Designing a minibinder for a DUF2931 protein

The surface covered here belongs to a DUF2931 domain-containing protein from Flavobacteriaceae. It runs from a group of helices rich in aromatic side chains, across short strands, to a set of loops where greasy and charged residues mix. All the structures are computed, and any effect on binding is a model's prediction, not a bench measurement.

Target sequence: MKKIKLLSCIAFIIVLMSCERKYRWGPSECAPQHYPAKILTNNFQYKNGGGVGTLQVTAGGNGWGYTGASYAVGERLKPVPDSLFVNWFSITEGKFYKGKFKLTSKKIEEALKKGQIRVYTCFAPHGRVVVYVAGKHGRAPIDRFRAIEDTSMTIAKHILKINGVKTEQEFEEKYGEKLDGSTYLKHYIKKEDSIYISKHGIPDTW

Starting binder, 74 residues: SSQPFGVKLDFEMTLDEMVEALRDVVENQDFGGKLMIILDFINFMRDFISKTKSEDVKRKLRALIREHKRKNLG

Predicted structure:
Amino acid sequence: MKKIKLLSCIAFIIVLMSCERKYRWGPSECAPQHYPAKILTNNFQYKNGGGVGTLQVTAGGNGWGYTGASYAVGERLKPVPDSLFVNWFSITEGKFYKGKFKLTSKKIEEALKKGQIRVYTCFAPHGRVVVYVAGKHGRAPIDRFRAIEDTSMTIAKHILKINGVKTEQEFEEKYGEKLDGSTYLKHYIKKEDSIYISKHGIPDTW
Amino acid sequence: SSQPFGVKLDFEMTLDEMVEALRDVVENQDFGGKLMIILDFINFMRDFISKTKSEDVKRKLRALIREHKRKNLG
């Protein structure tokens, strides 16, 4: 009786201590003006398992720290994110980047306590990643990271993979057209951005 | 905004509202026979299926993918 009650109390305390505090927030994405990114993975992971990420969207170059309107599928109340998994195609560079990063979760939690509602990733050329928080108190950078190039991936391989075919010949047989990665990219780069990039290059600074 | 295919998604939308926004694209947007864009939208909907816990939403999205394929891929 005494030992059973003590074990029940200890189990209850352990459950309470293992419960994560939850906040109303959502993930989002951004990219610097003129340098759009096709996002494959933008996933925030919780310390005790699970996570939330954005859908596979294109960040259209709205500027540093300006969030898109993208939406994550999931619960509105979520734990503070602990780490971030990213994988994206830098459209202007024609390069894939990937990374796994530990977040400064304490800073994120303090912002969420104050009523910030978005935690989001800005994807920039040369593998640059900035994590922002935003809401009623404006936006602020929390973390900066450098992802590494994924040289094993090409736009052609990506298109084959998402369409469940192994070769470009199989793609052509299935769809009656040759795979053309350049046509794919035309829909994501504005003429104005191409002109800007031809004049200013692709910066490697925050 | 990072909105493929003219769909507008927002943090405040319910899952049902998001599905209806995607249905509107399937029903009303002209993809002009552009294969890469047709396929990219299919991938977007598949990604949504992979991330939702709602079996009802998954079922609706699979139906939208089938209809989109029928209209644009024959």

The binder lays its second helix along this surface, with Leu35, Met36 and Leu39 against the target's helices and Phe44 and Phe48 against the target's Leu55. Its opening loop and first helix reach toward the target's Arg24, Trp25 and Tyr71. Each variant changes one binder residue and is compared with the incumbent, the best design so far.

1. L9F ranks about the same as the starting design. In the binder's opening loop, Leu9 only grazes the target's Leu55, Ala69, Ser70 and Tyr71, whereas phenylalanine settles against Leu55. There seems to be room for a larger hydrophobic group but little reward for it, and leucine stays.

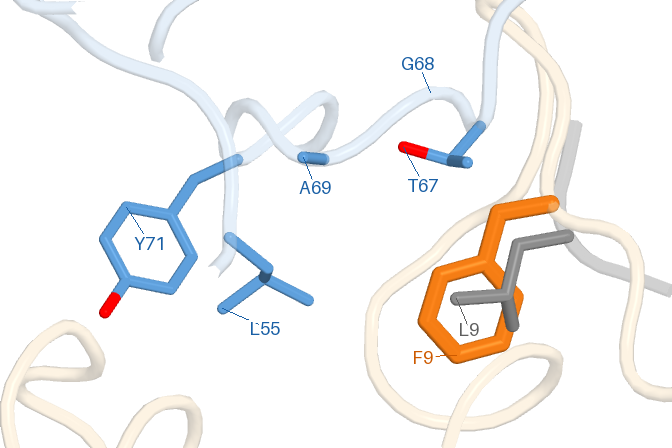
L9F near the target's Leu55, Ala69 and Tyr71, with the old side chain gray, the new one orange and target residues blue. In every panel, a dashed line is a polar contact in that particular model; the text follows the consensus of the predictions, so the two can differ.

2. G6D leaves the ranking essentially unchanged. Neither glycine nor aspartate at this loop position keeps in contact with the target, so the new charge probably just meets solvent. The mutation is not kept.

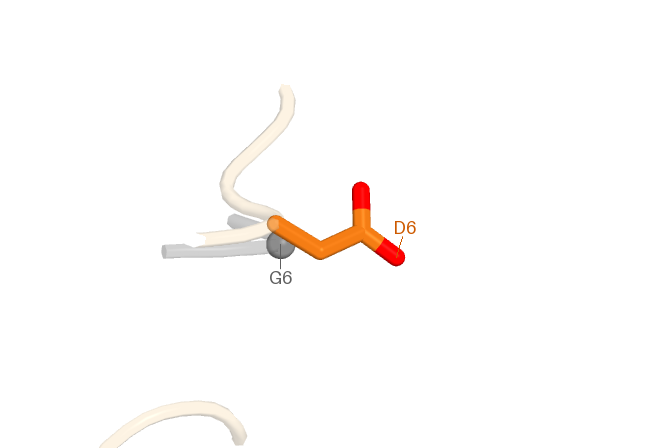
G6D, with no target residue near enough to draw.

3. With E12D, the design ranks level with the incumbent. The binder's Glu12, in the same loop, forms a salt bridge with the target's Arg24. Aspartate, one carbon shorter, loses it and merely brushes the target's Tyr71. That suggests the bridge contributes little on its own, though glutamate is retained.

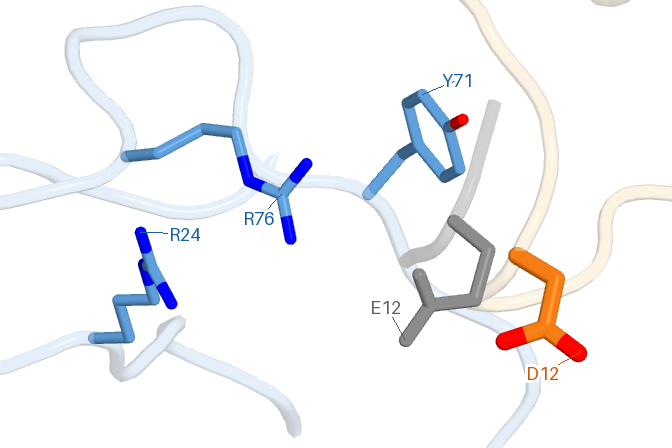
E12D beside the target's Arg24, Tyr71 and Arg76.

4. M13Q ranks far worse, and the binder can no longer be placed with confidence. Met13, a loop residue just before the first helix, has no consistent target contact, so the contacts don't explain this. Its nonpolar side chain may support the binder's own fold.

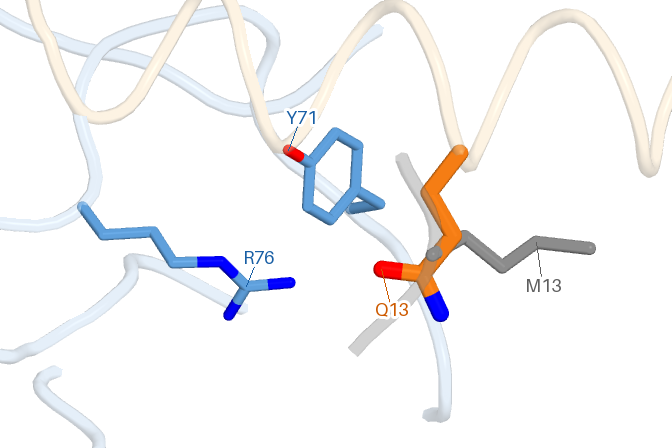
M13Q laid onto the earlier design's pose, near the target's Tyr71 and Arg76.

5. G33A also ranks far worse, with no reliable binding pose. Gly33 lies in the loop leading into the binder's second helix and hardly reaches the target's Glu177. Glycine can adopt backbone angles that strain other residues, so one added methyl group may disturb the approach to that helix.

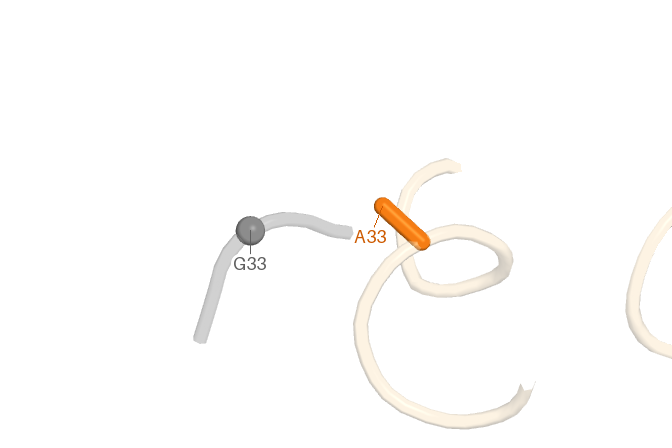
G33A laid onto the earlier design's pose, with no target residue close enough to show.

6. For L9K, the ranking is much worse and the pose becomes uncertain. The binder's Leu9 sits lightly by the target's Leu55 and Tyr71. Since phenylalanine is tolerated here, the likely problem is putting a charge in nonpolar surroundings.

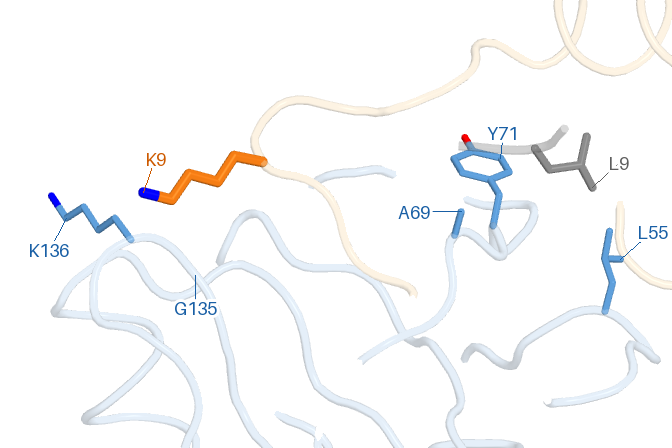
L9K laid onto the earlier design's pose, among the target's Leu55, Ala69, Tyr71 and Lys136.

7. F48K ranks far below the incumbent. Phe48, on the binder's second helix, rests on the target's Leu55 and Val73, and the lysine variant has no dependable pose. Those two greasy side chains offer nothing to offset a positive charge, so losing the ring and adding the charge could both hurt.

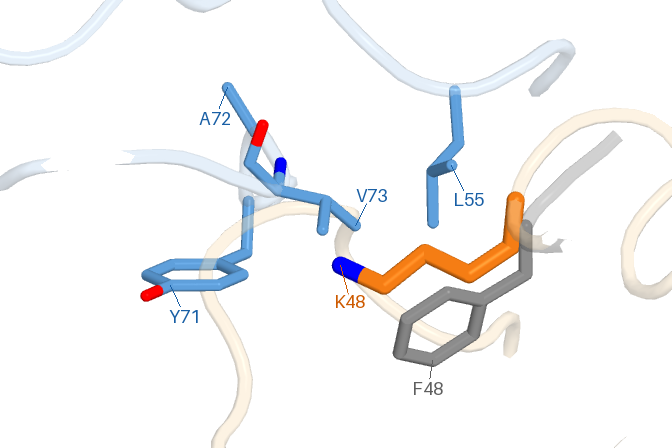
F48K laid onto the earlier design's pose, by the target's Leu55, Tyr71 and Val73.

8. M18K ranks better and becomes the incumbent. Met18, on the binder's first helix, lies against the target's Tyr71, while lysine instead hydrogen bonds to the backbone of the target's Ala72. The binder's Lys8 also gains contact with the target's Ala69. Loops often leave backbone carbonyls exposed, and a long side chain tipped with a donor plausibly makes good use of one.

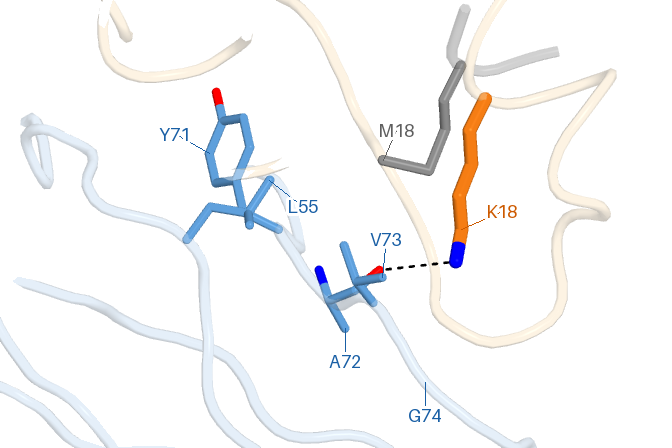
M18K alongside the target's Tyr71, Ala72 and Val73.

9. M36Q ranks worse than this new incumbent. Near the start of the binder's second helix, Met36 nestles among the target's Ile159, Phe171, Thr183, Tyr184 and His187. Glutamine is similar in length but keeps only the contact with Tyr184. Its polar amide appears to be a poor fit for this largely hydrophobic pocket.

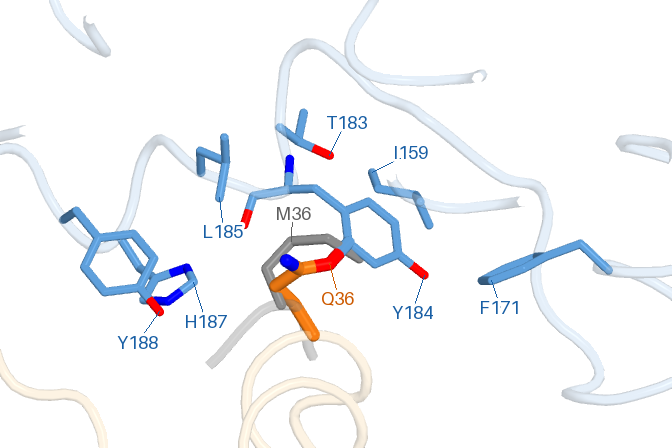
M36Q among the target's Ile159, Phe171, Tyr184 and His187.

10. F44H makes no real difference to the ranking. Phe44, on the binder's second helix, touches the target's Leu55, Val57 and Tyr71. Histidine keeps Leu55 and adds a hydrogen bond to the backbone of the target's Gln56, which may compensate for the lost packing. Phenylalanine remains.

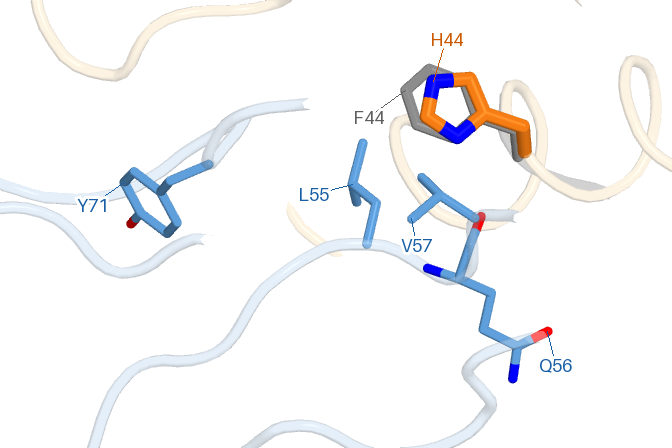
F44H next to the target's Leu55, Gln56, Val57 and Tyr71.

11. After K34M, the design ranks far worse and lacks a trustworthy pose. The binder's Lys34, the last loop residue before the second helix, only skims the target's His187 in the incumbent, too little to account for the drop. Together with G33A, this suggests a loop that is sensitive to change.

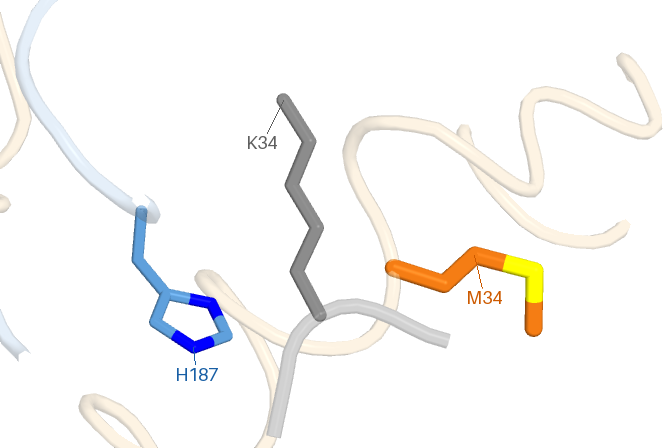
K34M laid onto the earlier design's pose, near the target's His187.

12. S2H ranks about even with the incumbent. At the binder's N-terminal tip, Ser2 makes only glancing contact with the target's Gly60 and Lys190. Histidine lies against the target's Pro36 and Gly60, and hydrogen bonds to Asp193 and the backbones of Gly60 and Gly61. Elsewhere, the binder's Lys8 leaves the target's Ala69 and its Phe48 leaves Val73. The gains and losses may cancel, and serine stays.

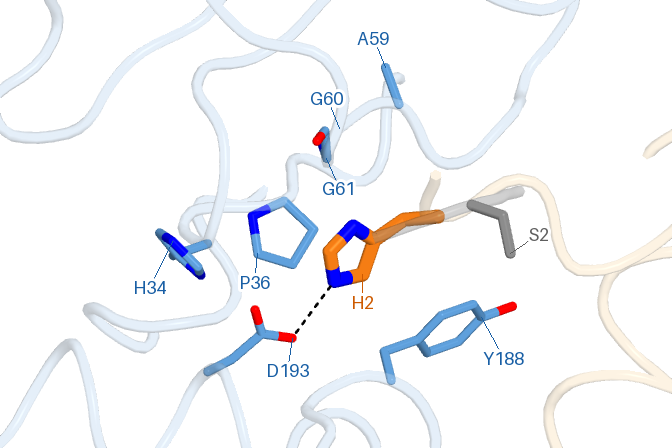
S2H by the target's Pro36, Gly60, Gly61 and Asp193.

13. K18V ranks worse. Valine on the binder's first helix cannot make lysine's hydrogen bond to the target's Ala72 backbone, and leans on Tyr71 as methionine did. The pose shifts, breaking the salt bridges from the binder's Asp10 and Glu12 to the target's Arg118 and Arg24, along with the Lys8 contact with Ala69. Both nonpolar residues tried here trail lysine, which points to the value of its hydrogen bond.

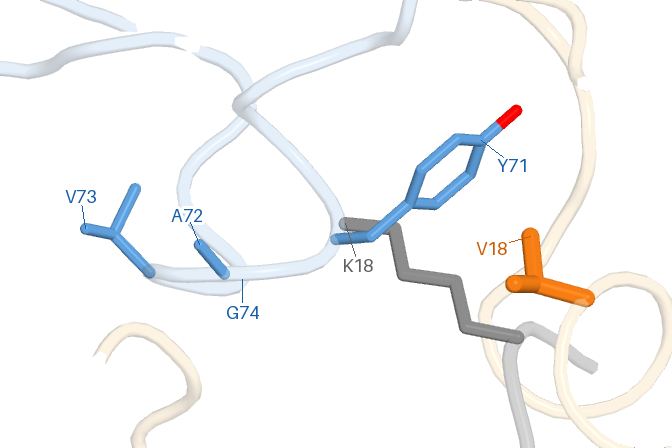
K18V beside the target's Tyr71, Ala72 and Val73.

14. With F11Y, the ranking is worse. Phe11, in the binder's opening loop, fits against the target's Arg24, Trp25, Gly26 and Ile117. Tyrosine keeps only Gly26 of these and picks up Ala72, while the binder's Lys8 slips off the target's Ala69. The extra hydroxyl finds no hydrogen bond and may push the ring out of its niche.

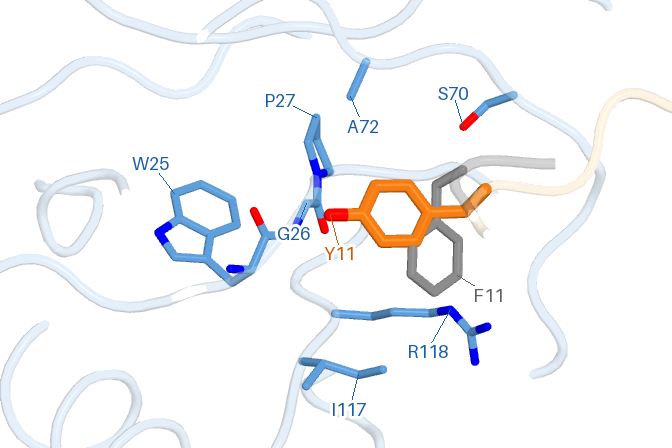
F11Y, with the old binder laid onto the new pose, near the target's Trp25, Gly26, Ala72 and Ile117.

15. D47V comes out worse than the incumbent. Asp47, on the binder's second helix, presses on the target's Leu55 and Gln56 and hydrogen bonds to the Gln56 backbone. Valine keeps the packing but loses the bond. The binder's Lys51 gains contacts with the target's Asn43 and Leu55, while its Asp40 stops packing against the target's Tyr184. The missing bond is a likely cause, and valine's poor fit to helices may add to it.

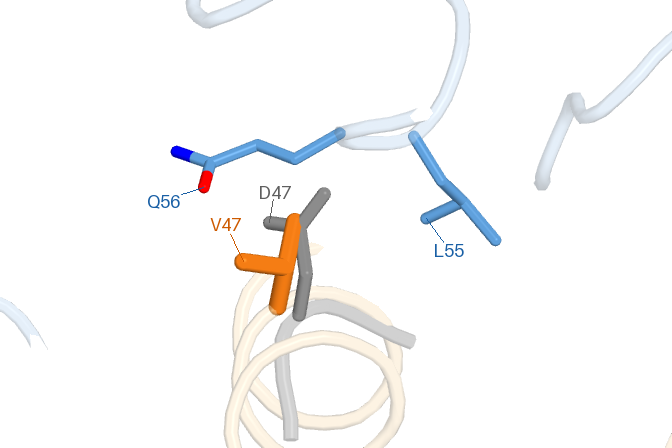
D47V against the target's Leu55 and Gln56.

16. Q3N ranks better and takes over as incumbent. Gln3, near the binder's N-terminus, hydrogen bonds to the target's Tyr71 and Thr58 backbone. The shorter asparagine gives up both bonds and sits loosely near the target's Thr58, Gly60, Asn62 and Ala69. However, the binder's Pro4 now rests on Thr58, and its Leu35 backbone hydrogen bonds to the target's His187. The benefit seems indirect, perhaps from letting the rest of the chain settle.

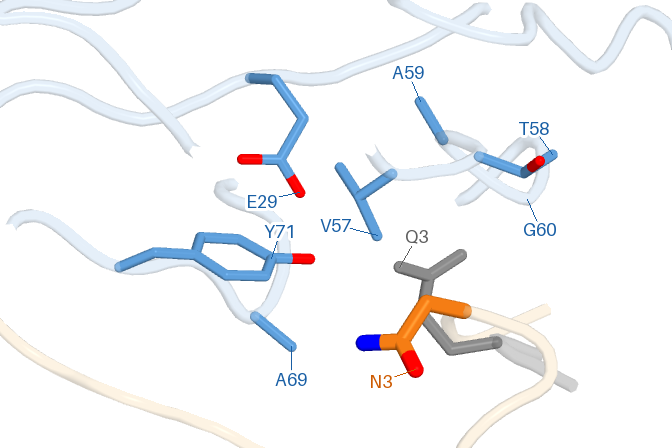
Q3N near the target's Thr58, Gly60, Ala69 and Tyr71.

The best design carries Q3N/M18K. It ranks far better than the start, and its interface is predicted with confidence.

Final sequence: SSNPFGVKLDFEMTLDEKVEALRDVVENQDFGGKLMIILDFINFMRDFISKTKSEDVKRKLRALIREHKRKNLG

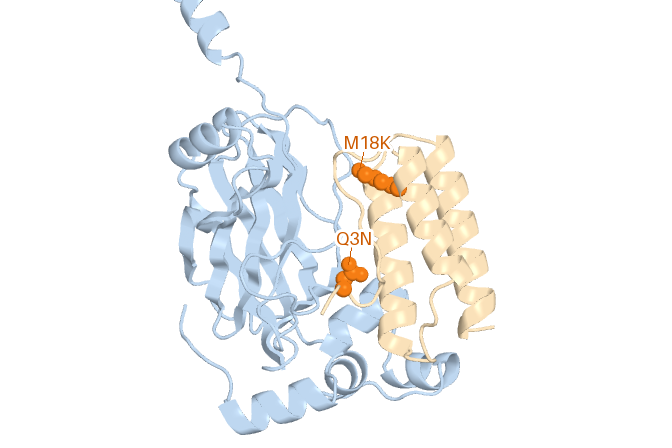
The final complex, with the target pale blue, the binder pale orange and the side chains changed by Q3N/M18K as orange spheres.

So what does this target want? The predictions favor hydrophobic side chains at three sites: the binder's Met36 in the pocket around the target's Ile159, Phe171 and Tyr184, Phe48 over the target's Leu55 and Val73, and Phe11 by the target's Trp25 and Ile117. Binder position 9 accepts leucine or phenylalanine, and position 44 accepts phenylalanine or histidine.

They also favor polar side chains that reach the target's backbone, with Lys18 bonding to Ala72 and Asp47 to Gln56, and they prefer asparagine to glutamine at binder position 3. The modelled interface also includes the binder's Leu35 and Leu39 on the target's Phe171 and Tyr175, and its Asp40 bonded to the target's Lys38, Tyr184 and Tyr188, though none of these three was varied.

The predictions argue against lysine at binder positions 9 and 48, glutamine at 36, tyrosine at 11 and valine at 18 or 47. They also favor leaving the binder's Met13, Gly33 and Lys34 alone, even though these residues make little or no contact with the target.